# Design review: a minibinder against a Corynebacterium alpha/beta hydrolase

The surface covered by this binder consisted mostly of loops and short helical stretches, mixing nonpolar side chains with exposed backbone and several arginines. It belonged to an alpha/beta hydrolase fold-3 domain-containing protein from Corynebacterium, and the 73-residue binder met it with its third and fourth helices.

Target sequence: MDVARPKWRPVDIEELSCSFEDQAFRARVITPRGDGAPAEPRPVVMWIHGGGHLLGGPAMHDPQTSLIASELGAIVIAPRYHKSTQKPFPADLEECYAALRWMQENGELLGADTSRIAVAGDSAGGGLAAGLAQRTVDEDHPIRALGLVYPMLDHRTIVKEGAVGQFICPPNLNRGAWDMYLGKDHLGTPLPPYASPATRSDHSGMPPTWIGVGDIDLFHDESVAFATALQDAGVETTLDVYAGAYHGFDQVRPRAPQSRRMLGDLIEHLGSHL

Starting binder: GLEKVIREADQIIDDGLASPLAKKQSEAEFTSIVFMKALDLLDKNPDLSHDIMDDLQENTFDKIQRRFREHMQ

Predicted complex (target, then binder):
Amino acid sequence: MDVARPKWRPVDIEELSCSFEDQAFRARVITPRGDGAPAEPRPVVMWIHGGGHLLGGPAMHDPQTSLIASELGAIVIAPRYHKSTQKPFPADLEECYAALRWMQENGELLGADTSRIAVAGDSAGGGLAAGLAQRTVDEDHPIRALGLVYPMLDHRTIVKEGAVGQFICPPNLNRGAWDMYLGKDHLGTPLPPYASPATRSDHSGMPPTWIGVGDIDLFHDESVAFATALQDAGVETTLDVYAGAYHGFDQVRPRAPQSRRMLGDLIEHLGSHL
Amino acid sequence: GLEKVIREADQIIDDGLASPLAKKQSEAEFTSIVFMKALDLLDKNPDLSHDIMDDLQENTFDKIQRRFREHMQ
């Protein structure tokens, strides 16, 4: 289903600074408003932005998070996590986890239905979303759904070659991002949990998961492998592959039909489980 | 406003082209780095309308590629 590019969505946007169990976090909160907005309590989508763990912030996705909020009648919470240039793994995961747990325990203060929370993210934020979901399974704090947009899942992808035809995020940049995030010796060292979600052997208990990825994206093969591993573990899994799409195509050409289709497919998945 | 953000995006492109790394980078590497920095500007300018944000993304991407190709001639 193609989603029309919004001209403007009726939402309120605010910044939240809180802590959960002594872990401080900041987040951008997008709430539906105006005529037709569903009454409280509302479902929640946590949106975790990408940027190689190196750059970016939640406001760069305001068009997409506002559409998610208005289409689903959902509160969107988008963590403003520390980047690898400031703090390496696990700082960003700890901040996202604190924000999620705060919503699960205190979200009624924002008008949230705390039993209806999904997590989604793009690129590095997709990897964070997947790792976060793994942690919620381990610690028995379940979420309703997971949405992964061309996710950066596997630190071992740094050995992949063929940058010709990879329009955005060529292998050398991916290698640099992982090195900054995990340290230069990460291939030879056992990793802490959640750092490279694709390396986990047991995915049982993961929430219903949607994965979207272009077939010429550096992360295509690891996304297919992750979807397969989830399916093998009995997880309800949808994989949508977008022919001819390169990494970040929806950010380069947000009005393109394929960009609108991917966002619509994600929204449909989230809505069916919230 | 908008003129300020366009000027800042142009500066990011200028800084990228002035770097000694530019001559060692492929078009994909240069474009990826500089575009990511430009996206970071959107986070720092949250009052822009969504149509303007979309326009900035497309126009900046095209400008990065054009400026890099011209620089490498």

Every structure and outcome described here came from computational prediction, not measurement. Each mutant was made from the running best and compared with it.

## Around the target's 166–173 segment

The first mutant changed E to Y at position 29 and F to W at position 61. Binder E29, on helix 3, had hydrogen-bonded to target N172, while F61, on helix 4, had rested against target I168 and V252. The pair ranked far lower, and the binder could not be placed reliably. Neither change could be blamed individually.

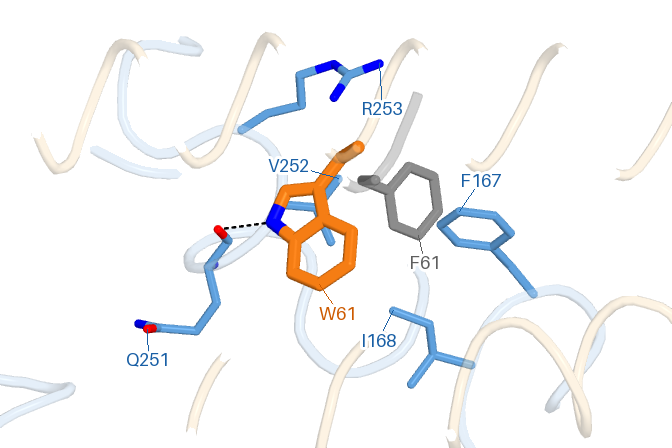
F to W at position 61, with the old side chain gray, the new one orange, and target residues including F167, I168 and V252 blue. Throughout, dashed lines are the polar contacts of just the one model drawn; some don't hold up in repeat predictions, and the text doesn't count them.

E to R at position 29 altered only the partner of target N172. This was computed to be strongly unfavorable and gave no dependable pose. The site probably favored glutamate's hydrogen-bond acceptor or negative charge, neither of which arginine supplies.

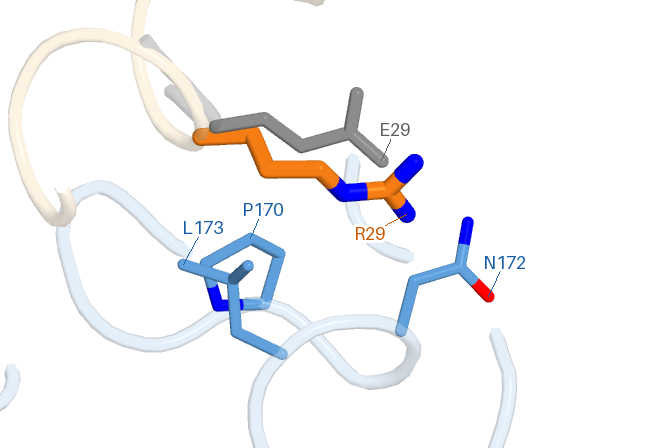
E to R at position 29, overlaid on the earlier pose beside target P170, N172 and L173.

Next, E to Y at position 29 was combined with S to L at position 32, where the serine had hydrogen-bonded to the backbone of target C169. The mutant ranked far lower, with its placement uncertain. Lost polar pairing was a plausible cause, although the changes were not separated.

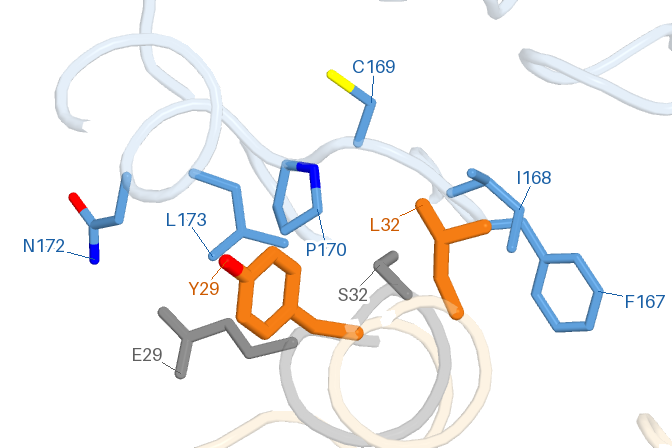
S to L at position 32 and E to Y at position 29, overlaid on the earlier pose near target C169, N172 and L173.

## Helix 3 near target A59 and M60

K to E at position 23 came with L to M at position 39. Binder K23, on helix 2, had no consistent target contact, and L39 only grazed target M60 and Q251. This mutant ranked higher and became the running best, so both changes were carried forward. M39 settled against target M60, E23 stayed off the interface, and binder D43 lost its packing against target A59. Flexible methionine may have fitted the surface better than branched leucine, but a contribution from the charge reversal could not be excluded.

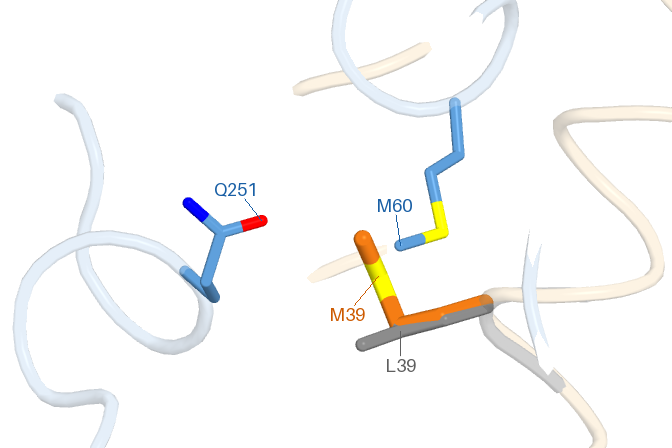
L to M at position 39, with target M60 and Q251.

Another mutant joined S to L at position 32 with D to W at position 43. Binder S32 had bonded to the target's C169 backbone; D43 had touched target G57, hydrogen-bonded to the A59 backbone and formed a salt bridge with R80. The combination was computed to be highly unfavorable. L32 lay against target I168 and L173, W43 met target R9, M60 and P63, and binder E29 lost its bond to target N172. The new packing apparently could not repay the lost polar interactions.

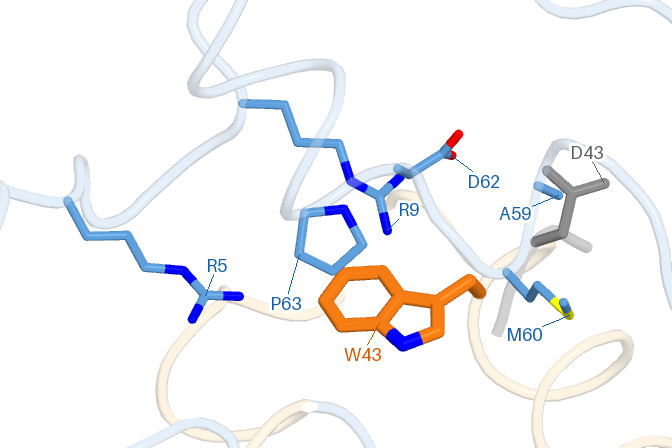
D to W at position 43, with the old binder overlaid on the new pose near target R9, M60 and P63.

D to M at position 43 replaced only the aspartate that engaged target G57, A59 and R80. It ranked far lower, and no reliable complex emerged. The carboxylate was probably important, since methionine cannot form a salt bridge and accepts hydrogen bonds poorly.

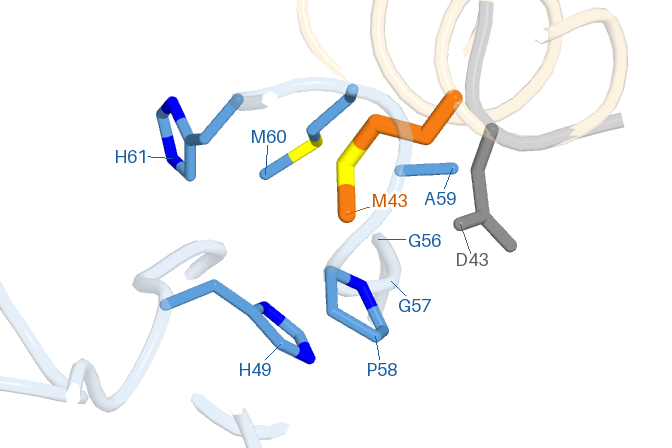
D to M at position 43, overlaid on the earlier pose near target G57, A59 and M60.

## Helix 4 and its preceding loop

D to Y at position 55 exchanged a residue that had formed a salt bridge with target R255. The change was computed to be strongly unfavorable. Y55 found no lasting partner, and binder E29, D51 and E58 lost contact with target L173, K7 and R253, respectively. Charge pairing seemed to matter more here than aromatic surface.

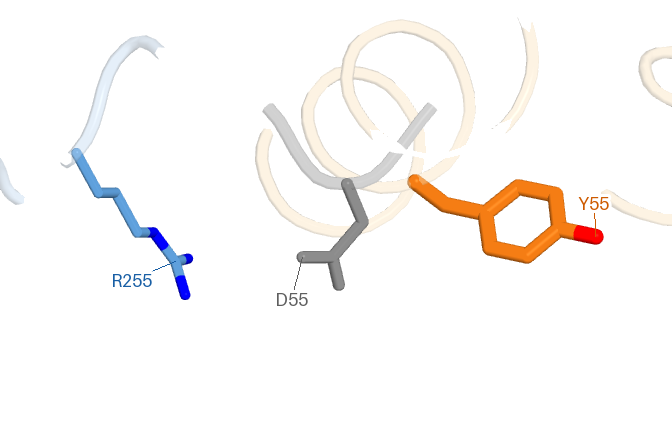
D to Y at position 55, with target R255.

D to R at position 55 was then paired with E to R at position 58. Binder D55 had paired with target R255, and E58 had lain against target R253 and P254. The mutant ranked far lower and lacked a trustworthy pose. Repulsion from the target's arginines was a likely reason, alongside loss of the salt bridge.

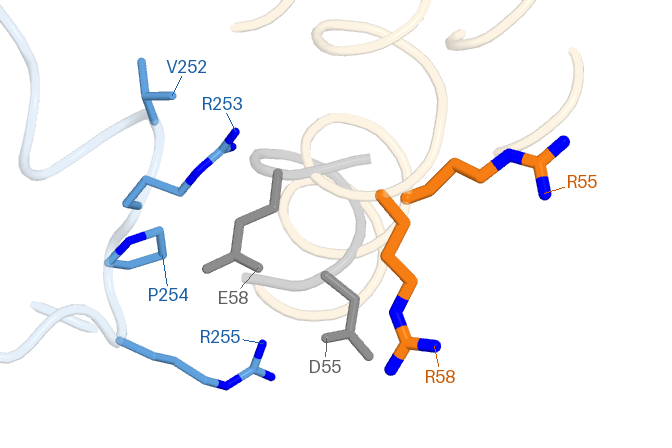
D to R at position 55 and E to R at position 58, overlaid on the earlier pose by target R253, P254 and R255.

D to Y at position 47 affected a binder loop residue with no regular target partner. The ranking was essentially unchanged, and the change was not kept. Y47 merely brushed target W8, presumably too lightly to matter.

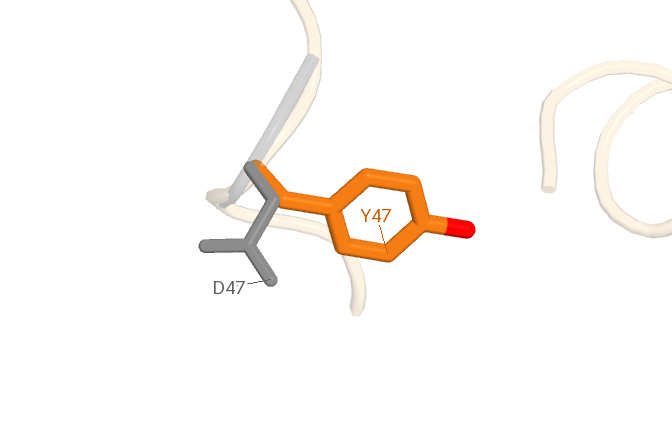
D to Y at position 47, with no target residue near enough to be drawn.

## Both helices, from target G51 to R255

D to N at position 54 accompanied Q to F at position 57. Binder D54 had formed a salt bridge with target R5 and touched P254, while Q57 had hydrogen-bonded to the target's Q251 backbone. Together they ranked far lower. N54 retained only the P254 contact, and F57 skimmed target M60 and Q251. Either lost polar interaction could have contributed.

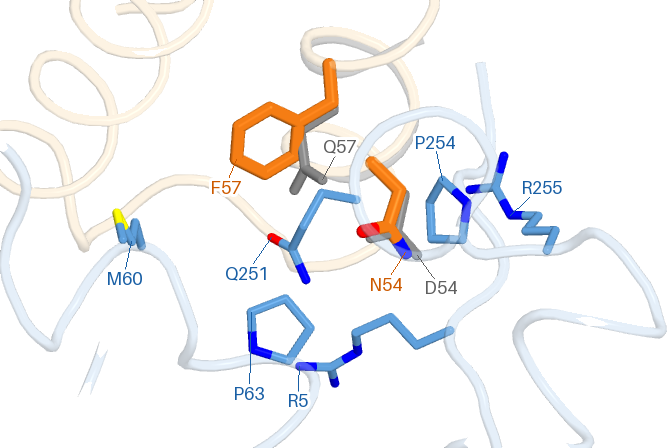
D to N at position 54 and Q to F at position 57, with target R5, M60, Q251 and P254.

D to V at position 43 and D to W at position 54 replaced the salt-bridge partners of target R80 and R5, respectively. The result was computed to be very unfavorable. The binder adopted a different pose, with V43 against target L173 and G176 and W54 making no sustained contact. Losing D43 may have sufficed, as it had with methionine, so this said little about tryptophan itself.

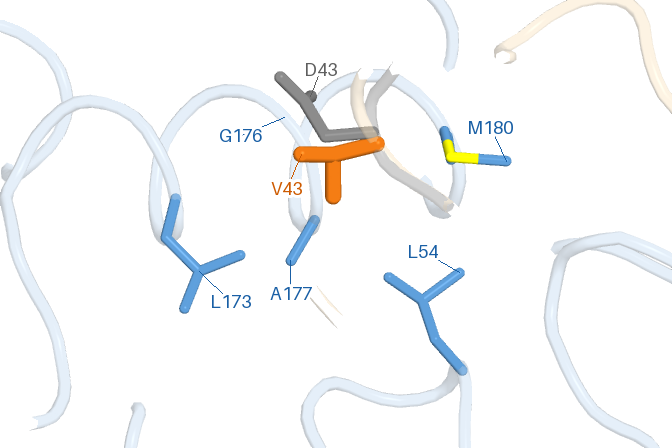
D to V at position 43, with the old binder overlaid on the new pose near target L173 and G176.

On helix 3, M to I at position 36 came with L to F at position 42. Binder M36 had touched target G51 and L55, and L42 had touched target M60. This mutant ranked far lower. I36 kept the same partners, but F42 lost M60, and binder Q57 lost its bond to target Q251. The altered shapes may have disturbed how the helices sat, though neither change was isolated.

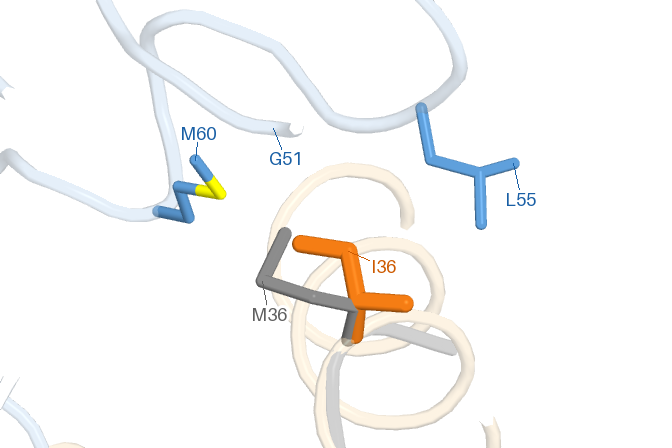
M to I at position 36, with target G51, L55 and M60.

F to Y at position 61 added a hydroxyl to the ring contacting target F167, I168 and V252. It ranked about level with the running best and was not adopted. Y61 still met I168 and V252, suggesting that a similarly sized ring did much the same job.

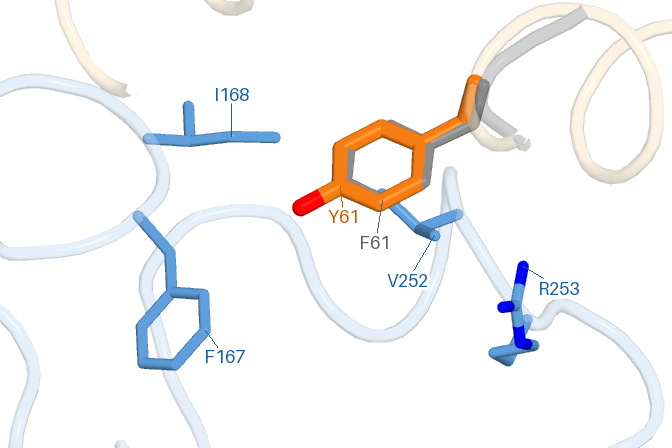
F to Y at position 61, with target F167, I168, V252 and R253.

D to Y at position 54 replaced the aspartate that paired with target R5 and touched P254. The change was computed to be favorable and was kept. Y54 gave up the salt bridge but lay against target P63, P254 and R255, while binder D51 gained a salt bridge to R255. Aromatic rings pack well against proline and arginine, which probably outweighed the loss. The earlier asparagine and tryptophan had both come with other changes, so neither offered a clean comparison.

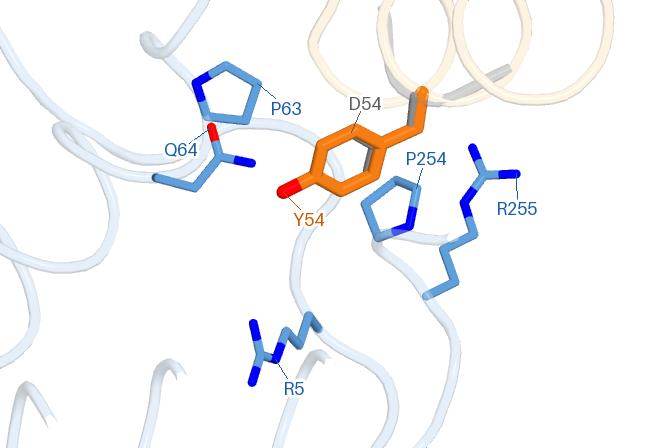
D to Y at position 54, with target R5, P63, P254 and R255.

## The whole interface

The best design carried K to E at position 23, L to M at position 39 and D to Y at position 54. It ranked far higher than the start, with a confidently predicted interface.

Final binder: GLEKVIREADQIIDDGLASPLAEKQSEAEFTSIVFMKAMDLLDKNPDLSHDIMYDLQENTFDKIQRRFREHMQ

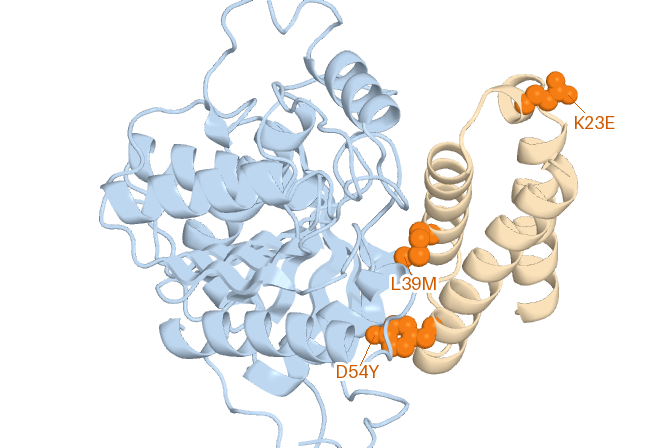
The final complex, with the target pale blue, the binder pale orange and the side chains that differ from the start as orange spheres.

On binder helix 3, the predictions favored acidic residues at 29 and 43, facing target N172 and R80, and a retained serine at 32 for the target's C169 backbone. Nonpolar M36, M39 and L42 covered target G51, L55 and M60, although positions 32, 36, 39 and 42 were only changed in combinations.

On helix 4, they favored tyrosine at 54 against the target's prolines, aspartate at 55 for target R255, and phenylalanine or tyrosine at 61 against target I168 and V252. The best design also kept Q57 for the target's Q251 backbone and acids at 51, 58 and 62 near target R253 and R255. The predictions argued against arginine at 29 or at 55 and 58 together, and against trading the carboxylates at 43 or 55 for larger, uncharged side chains.